Designing a minibinder against the phosphatase NudJ

The target is the phosphatase NudJ from Alteromonadales.

Target sequence: MQERYRPNVTVAAVVHYKGRFLLVEERIDQQIVFNQPAGHIEANESVEQACSRELYEETGIRAQADSLICIYQFQANNNASYLRFTFAIELEALSPIRPQDPQIISAQWLTYDEIKQQQSTHRSPLVMQSIDDYLANKQHDLSILNHDFL

Starting binder sequence: QKKKKSEKKLDSLLEEEDEDDFLFKNRDYFADESIKIFEYIKKLLKKVKGKKNSEKLEKKYDDMLDKEVDSLQKEYRKILKLYREKKAKKQ

Predicted structure:
Amino acid sequence: MQERYRPNVTVAAVVHYKGRFLLVEERIDQQIVFNQPAGHIEANESVEQACSRELYEETGIRAQADSLICIYQFQANNNASYLRFTFAIELEALSPIRPQDPQIISAQWLTYDEIKQQQSTHRSPLVMQSIDDYLANKQHDLSILNHDFL
Amino acid sequence: QKKKKSEKKLDSLLEEEDEDDFLFKNRDYFADESIKIFEYIKKLLKKVKGKKNSEKLEKKYDDMLDKEVDSLQKEYRKILKLYREKKAKKQ
């Protein structure tokens, strides 16, 4: 019996505060990589709820998405397929950093130039692409997302 | 100052042989320091909040918070770099 091909559906947050962006530092298979706060959606939650959940779990920050930047469709190096809902979050105030997830070793506020200089450490090209799209004002109203039928 | 005691604790972290132990002890140390910064600034804000003409002091304390968080983050990066340099020399 053949199984239906099931691509991964993930969320991510481009979090901005006073000219800095939030990246998480992850321990993966003896390597340390940088990414936006991100993760898989779970059953019975909207993509917006998943965004807030992953942000809190990985950084300790409680915030809601302000807009949708893009839904990126891509294939990872291991041939896994992804749909990544990437949101923008604009913070007006800082809060303490306290990662909950065991793979997260820090969350850091970085300028655009700092992020570009460490680009070889990024989990994927989408780390930089998501920030570039945010800075280009590629943002969509969240009303395009409907979860009334969950 | 608090920096001298922090240097002794950070020296102990640099002695960790297991990289995973170092990474998570270092994470927990900097998370705890972050909370201390926020608690201190919150205490200062509580003293001035609601008083007449408090807006300038509130902005000063917000700017101070931003500076302290930036400084803590730079210290985190320095300790990680020092640990990796020390680990590379042991090879």
């Amino acid at each position: 019996m053949q199984e239906r091909y099931r691509p991964n559906v993930t969320v991510a947050a481009v979090v901005h505060y006073k000219g800095r962006f939030l990246l998480v530092e992850e321990r993966i298979d003896q390597q340390i990589v940088f990414n936006q706060p991100a993760g898989h959606i779970e059953a019975n939650e909207s993509v917006e709820q998943a965004c807030s959940r992953e942000l809190y779990e990985e950084t300790g920050i409680r915030a809601q998405a302000d807009s949708l930047i893009c839904i990126y469709q891509f294939q990872a190096n291991n041939n896994a397929s992804y749909l990544r809902f990437t949101f923008a979050i604009e913070l007006e105030a800082l809060s303490p950093i306290r990662p909950q997830d065991p793979q997260i070793i820090s969350a850091q506020w970085l300028t655009y130039d700092e992020i570009k200089q460490q680009q070889s450490t990024h989990r994927s090209p989408l780390v930089m692409q998501s920030i570039d799209d945010y800075l280009a004002n590629k943002q969509h109203d969240l009303s395009i997302l409907n979860h009334d039928f969950l | 100052q608090k920096k001298k005691k922090s240097e002794k604790k950070l020296d102990s972290l640099l002695e960790e042989e297991d990289e995973d132990d170092f990474l998570f002890k270092n994470r927990d140390y900097f998370a705890d320091e972050s909370i201390k910064i926020f608690e201190y600034i919150k205490k200062l804000l509580k003293k001035v909040k609601g008083k007449k003409n408090s807006e300038k002091l509130e902005k000063k304390y917000d700017d101070m918070l931003d500076k302290e968080v930036d400084s803590l983050q730079k210290e985190y990066r320095k300790i990680l770099k020092l640990y990796r340099e020390k680990k590379a020399k042991k090879q």

All structures and changes in binding described here come from computation, not from measurement.

Step 1. Q: The starting binder is the first template, the design on which mutations are made. In its third helix, Val69 rests against the target's Leu94. What comes of changing valine 69 to tryptophan? A: Predicted binding is reduced. Trp69 reaches across target residues Leu94 to Ile97, but the binder's Leu23 loses the target's Arg27, and its Phe24 loses Ile105. The bulky ring may shift the binder enough to loosen these distant contacts.

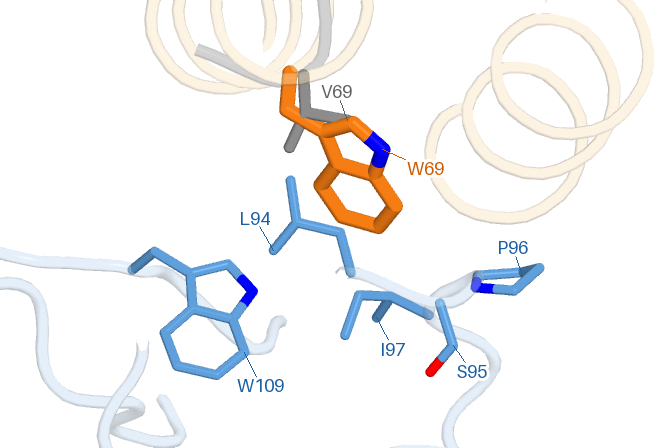
Valine 69 to tryptophan, with the old side chain gray, the new one orange, and target residues Leu94 to Ile97 and Trp109 blue. Dashes in these pictures mark polar contacts in a single prediction; some don't hold up in repeat predictions, and the text doesn't count them.

Step 2. Q: Also in the third helix, Tyr76 hydrogen-bonds to the target's Glu25 and lies against it and Ser106. What follows from tyrosine 76 to histidine? A: Predicted binding is essentially unchanged, and the template stays. His76 keeps only Ser106, while the binder's Arg84 forms a salt bridge with Glu25. That bridge and the retained ring may offset the lost hydrogen bond.

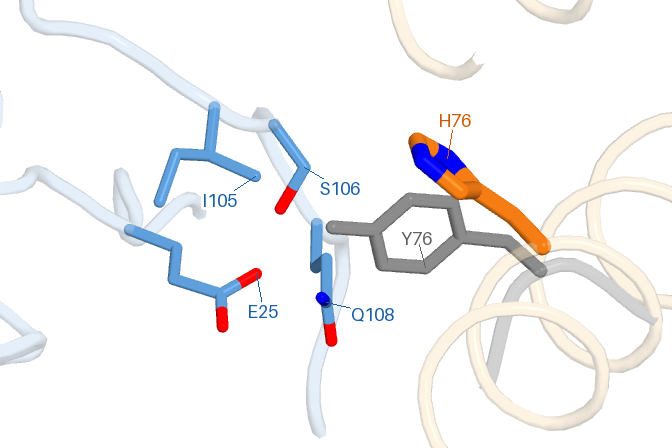
Tyrosine 76 to histidine, beside target Glu25, Ser106 and Gln108.

Step 3. Q: The next binder residue, Arg77, hydrogen-bonds to Gln108 on a target strand. How does arginine 77 to glutamate fare? A: The mutation sharply reduces predicted binding. Glu77 still bonds to Gln108, but the binder's Tyr76 and Leu23 lose packing contacts. A negative charge probably sits poorly near the target's acidic Glu25 and Glu114.

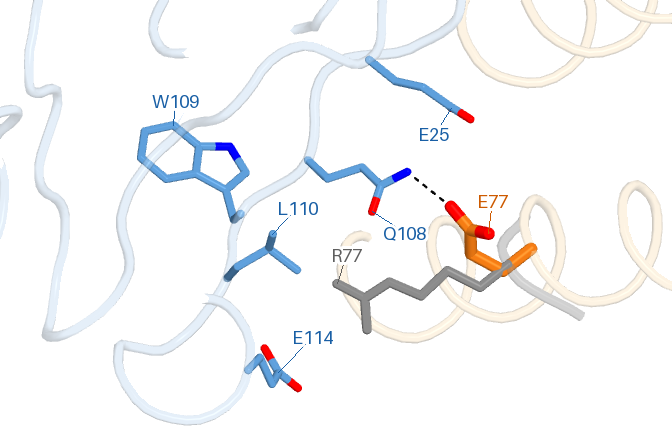
Arginine 77 to glutamate, with target Glu25, Gln108 and Glu114.

Step 4. Q: Asp70, in the binder's third helix, only grazes the target's Arg20. What is the effect of aspartate 70 to glutamate? A: Predicted binding is greatly reduced. The longer side chain makes a salt bridge with Arg20, while the binder's Phe24 slips off the target's Ile105. These contacts do not explain so large a loss, but they show that an added salt bridge need not help.

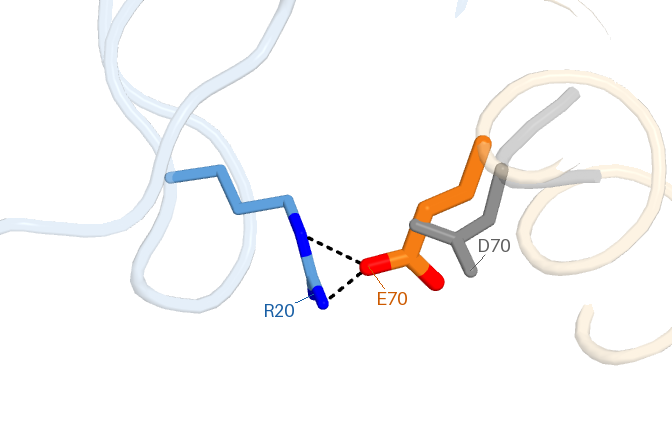
Aspartate 70 to glutamate, next to target Arg20.

Step 5. Q: In the binder's second helix, Phe38 covers the target's loop residues Leu94, Ser95 and Pro96. What happens with phenylalanine 38 to leucine? A: Predicted binding is severely reduced, and the binder can no longer be placed reliably on the target. Leucine is also hydrophobic, so the loop seems to need the breadth or flatness of the aromatic ring.

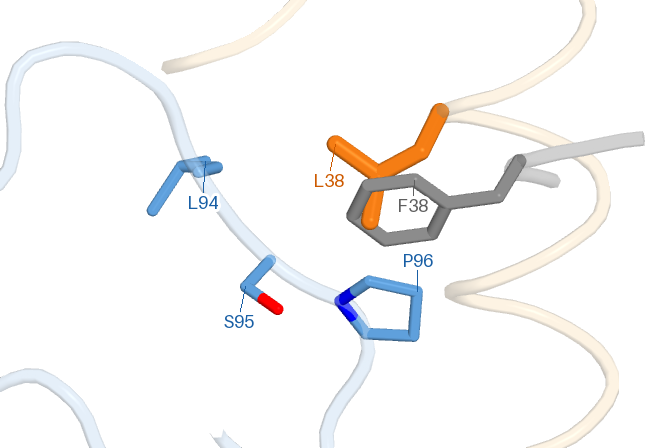
Phenylalanine 38 to leucine, with target Leu94, Ser95 and Pro96.

Step 6. Q: Lys89, near the end of the binder's third helix, has no lasting contact with the target. What does lysine 89 to alanine do? A: It improves predicted binding, and this design becomes the template. Ala89 makes no lasting contact either, so the interface offers no explanation. Alanine may steady the helix, or removing a charge from this lysine-rich tail may help indirectly.

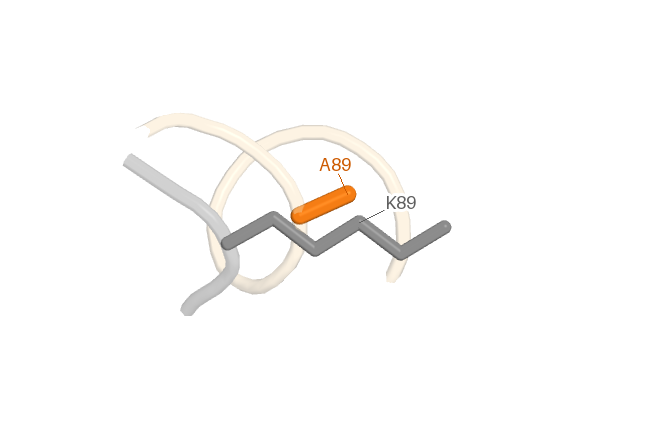
Lysine 89 to alanine, with no target residue near enough to draw.

Step 7. Q: On the new template, Phe38 still spans the target's Leu94 to Pro96. What about phenylalanine 38 to threonine? A: There is a large reduction in predicted binding. Thr38 reaches only Pro96. The binder's Ile35 and Leu65 pick up Pro96 and Leu94 respectively, but apparently cannot substitute for the ring.

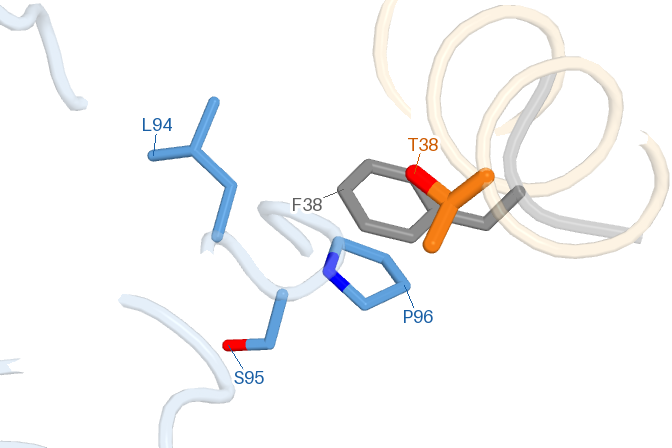
Phenylalanine 38 to threonine, with target Leu94, Ser95 and Pro96.

Step 8. Q: In this template, Tyr76 hydrogen-bonds to the target's Glu25 and leans on Ser106 and Gln108. How does tyrosine 76 to serine turn out? A: Predicted binding is reduced. Ser76 has no persistent target contact, and the binder's Arg77 loses a salt bridge to the target's Glu114, among other losses. Since histidine was tolerated, a ring large enough to reach the target probably matters more than the hydroxyl.

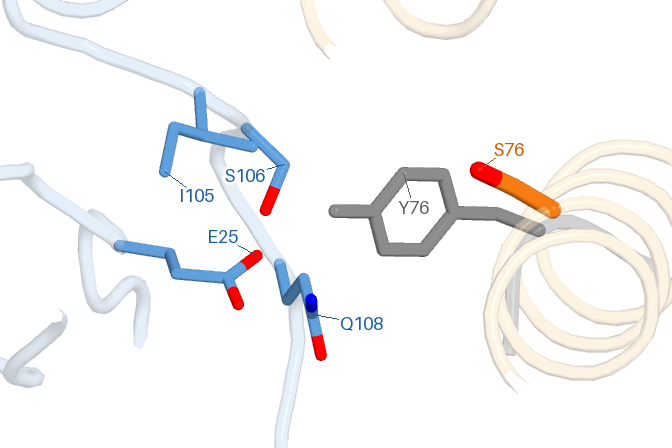
Tyrosine 76 to serine, beside target Glu25, Ser106 and Gln108.

Step 9. Q: Glu19, in the binder's second helix, makes no regular contact with the target. What results from glutamate 19 to lysine? A: This reduces predicted binding markedly. Lys19 finds no partner, and contacts shift elsewhere: the binder's Phe24 leaves Ile105 and its Ser34 loses a hydrogen bond to Ile97. The charge reversal may be unfavorable at a distance, as the target's Arg27 lies near this end of the helix.

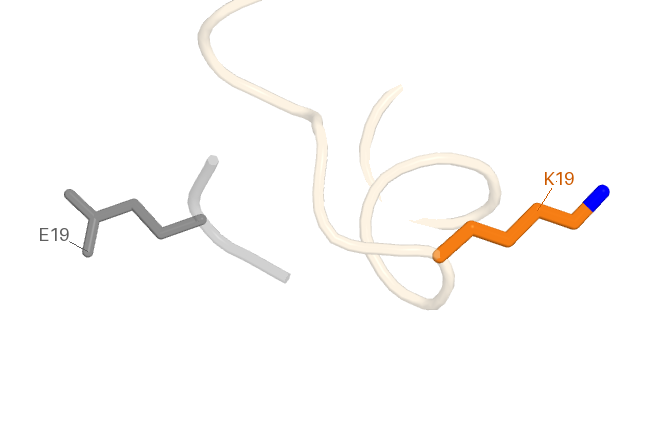
Glutamate 19 to lysine, with the old binder overlaid on the new pose and no target residue near enough to draw.

Step 10. Q: Further along the second helix, Ile35 sits against Arg98 in the target's loop. What comes of isoleucine 35 to glutamine? A: Predicted binding is improved, and the mutation joins Ala89 in the template. Gln35 lies against Pro96 instead. A flexible, polar side chain may suit a spot beside a charged arginine better than a branched hydrophobic one, though no new hydrogen bond appears.

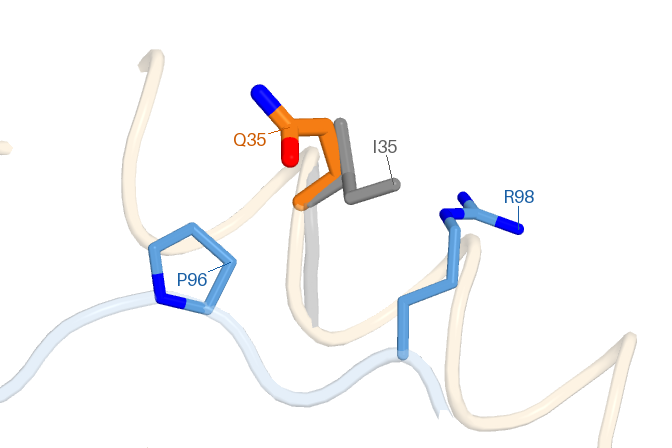
Isoleucine 35 to glutamine, with target Pro96 and Arg98.

Step 11. Q: With Gln35 in place, the binder's Phe38 remains over the target's Leu94, Ser95 and Pro96. What follows from phenylalanine 38 to glutamate? A: Predicted binding is heavily reduced, and no dependable bound arrangement emerges. A carboxylate is a poor match for this largely nonpolar patch, and as with leucine and threonine, the missing ring is a likely cause.

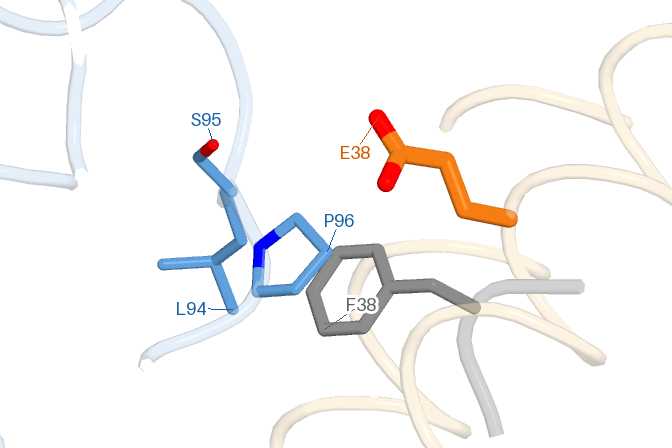
Phenylalanine 38 to glutamate, with target Leu94, Ser95 and Pro96.

Step 12. Q: The binder's Glu19 now just brushes the target's Arg27. How does glutamate 19 to alanine fare? A: The result is reduced predicted binding, with Ala19 making no lasting target contact. Removing the charge costs less than reversing it did on the previous template, which fits a loose attraction between Glu19 and Arg27.

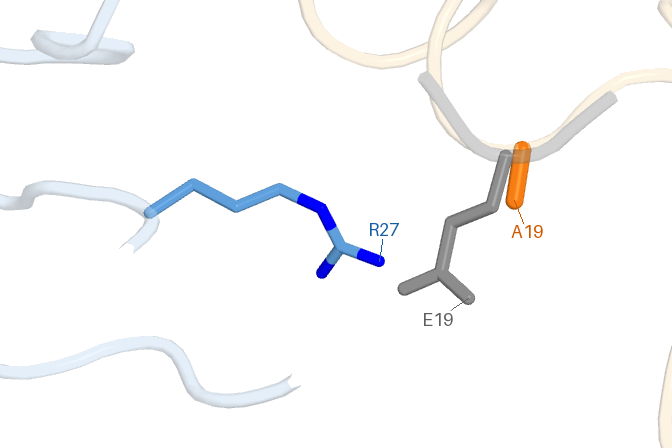
Glutamate 19 to alanine, near target Arg27.

Step 13. Q: The binder's Arg77 still hydrogen-bonds to the target's Gln108. What happens with arginine 77 to glutamine? A: Predicted binding stays about level, so the template keeps arginine. Gln77 preserves the bond, although some contacts lapse elsewhere, including a salt bridge from the binder's Asp70 to Arg20. Set beside glutamate, this suggests that avoiding a negative charge matters more here than having a positive one.

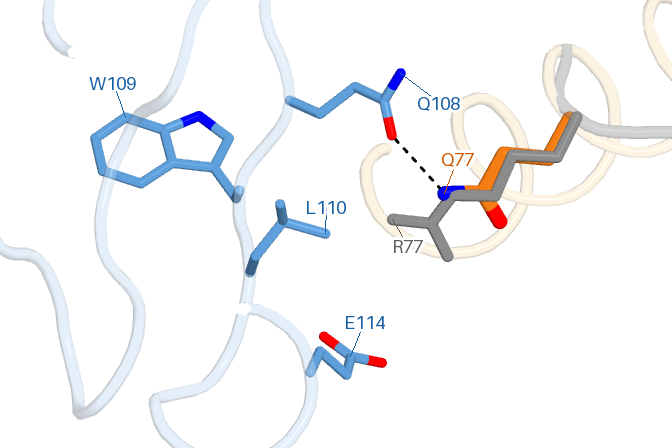
Arginine 77 to glutamine, with target Gln108 and Glu114.

Step 14. Q: Ser34, in the binder's second helix, hydrogen-bonds to the backbone of the target's Ile97. What is the effect of serine 34 to alanine? A: Predicted binding is reduced. Ala34 lacks the hydroxyl and keeps no regular contact with the target. With no other contact changing, the lost hydrogen bond is the likely reason.

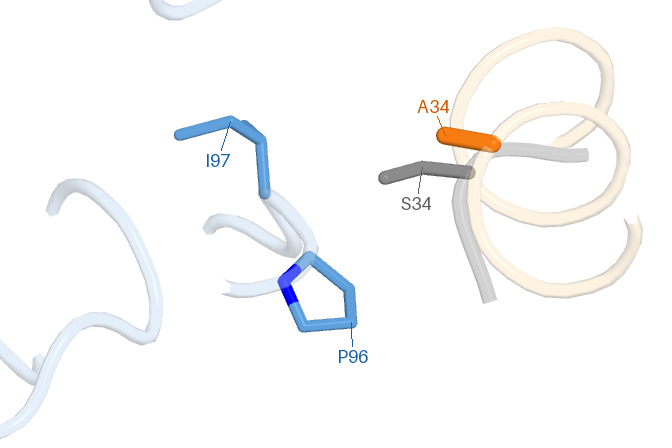
Serine 34 to alanine, beside target Pro96 and Ile97.

Step 15. Q: The binder's own Arg27, in the second helix, lies along the target's Pro99 and Ile105 and hydrogen-bonds to the backbone of Asp101 and Ile104. What does arginine 27 to isoleucine do? A: It drastically reduces predicted binding, leaving the binder's position uncertain. Isoleucine has neither arginine's reach nor its side-chain hydrogen-bond donors, so an anchor in the target's loop is probably lost.

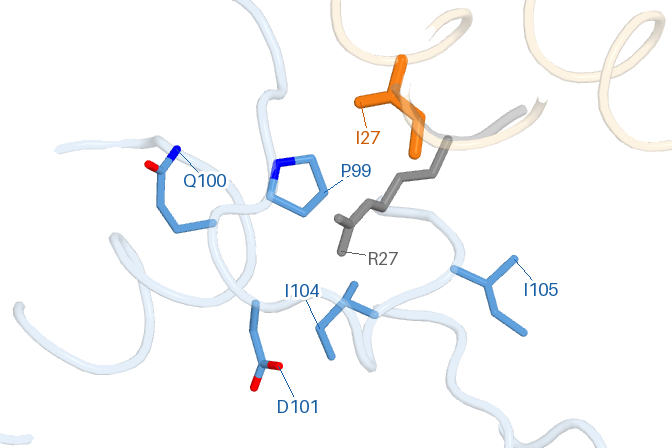
Binder arginine 27 to isoleucine, with target Pro99, Asp101, Ile104 and Ile105.

Step 16. Q: One helical turn along, the binder's Ala31 nestles against the target's Arg98. How does alanine 31 to serine turn out? A: Predicted binding is reduced. Ser31 still touches Arg98, but the binder's Leu23, Phe24 and Tyr76 each give up some packing. The hydroxyl gains no hydrogen bond and may disturb a close fit, or serine may weaken the helix.

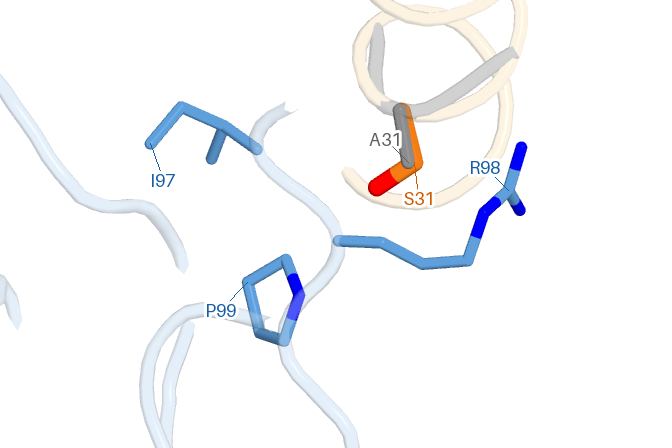
Alanine 31 to serine, with target Ile97, Arg98 and Pro99.

The best design carries lysine 89 to alanine and isoleucine 35 to glutamine. Its predicted binding is improved over the start, and its interface is modelled with confidence.

Final binder sequence: QKKKKSEKKLDSLLEEEDEDDFLFKNRDYFADESQKIFEYIKKLLKKVKGKKNSEKLEKKYDDMLDKEVDSLQKEYRKILKLYREKKAAKQ

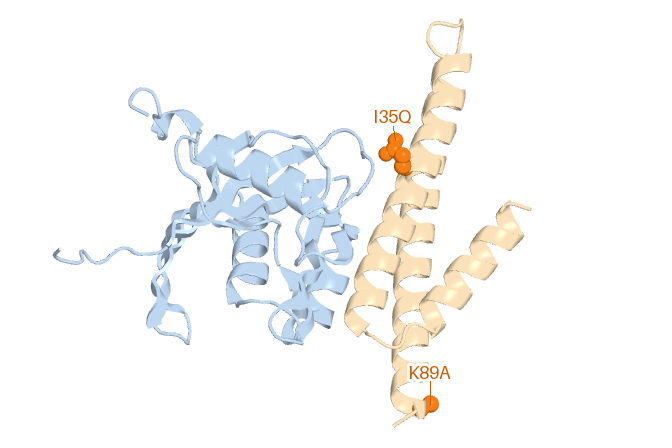
The final complex, with the target pale blue, the binder pale orange, and Gln35 and Ala89 as orange spheres.

What does NudJ want from a binder? The predictions favor a second helix fitted along the target's Leu94 to Ile105 stretch. Aromatic Phe38 covers Leu94 to Pro96, while the binder's Arg27 and Ser34 hydrogen-bond to the loop's backbone. Small, nonpolar Ala31 and polar Gln35 suit the space between them, and position 19 is best kept acidic. The binder's Leu23 and Phe24 add hydrophobic contact around Ile105, and its Asp20 and Asp32 pair with the target's Arg27 and Arg98, though none of these was mutated.

On the third helix, the predictions favor a ring at 76, a neutral or positive hydrogen-bonding side chain at 77, compact Val69, short Asp70 and, away from the interface, Ala89. The untested Asp66 and Gln73 bond to the target's Tyr17 and the Trp109 backbone respectively. They weigh against replacing the binder's Phe38 or Arg27, enlarging residues 69 or 70, shrinking residue 76 to serine, and reversing the charge at 19 or 77.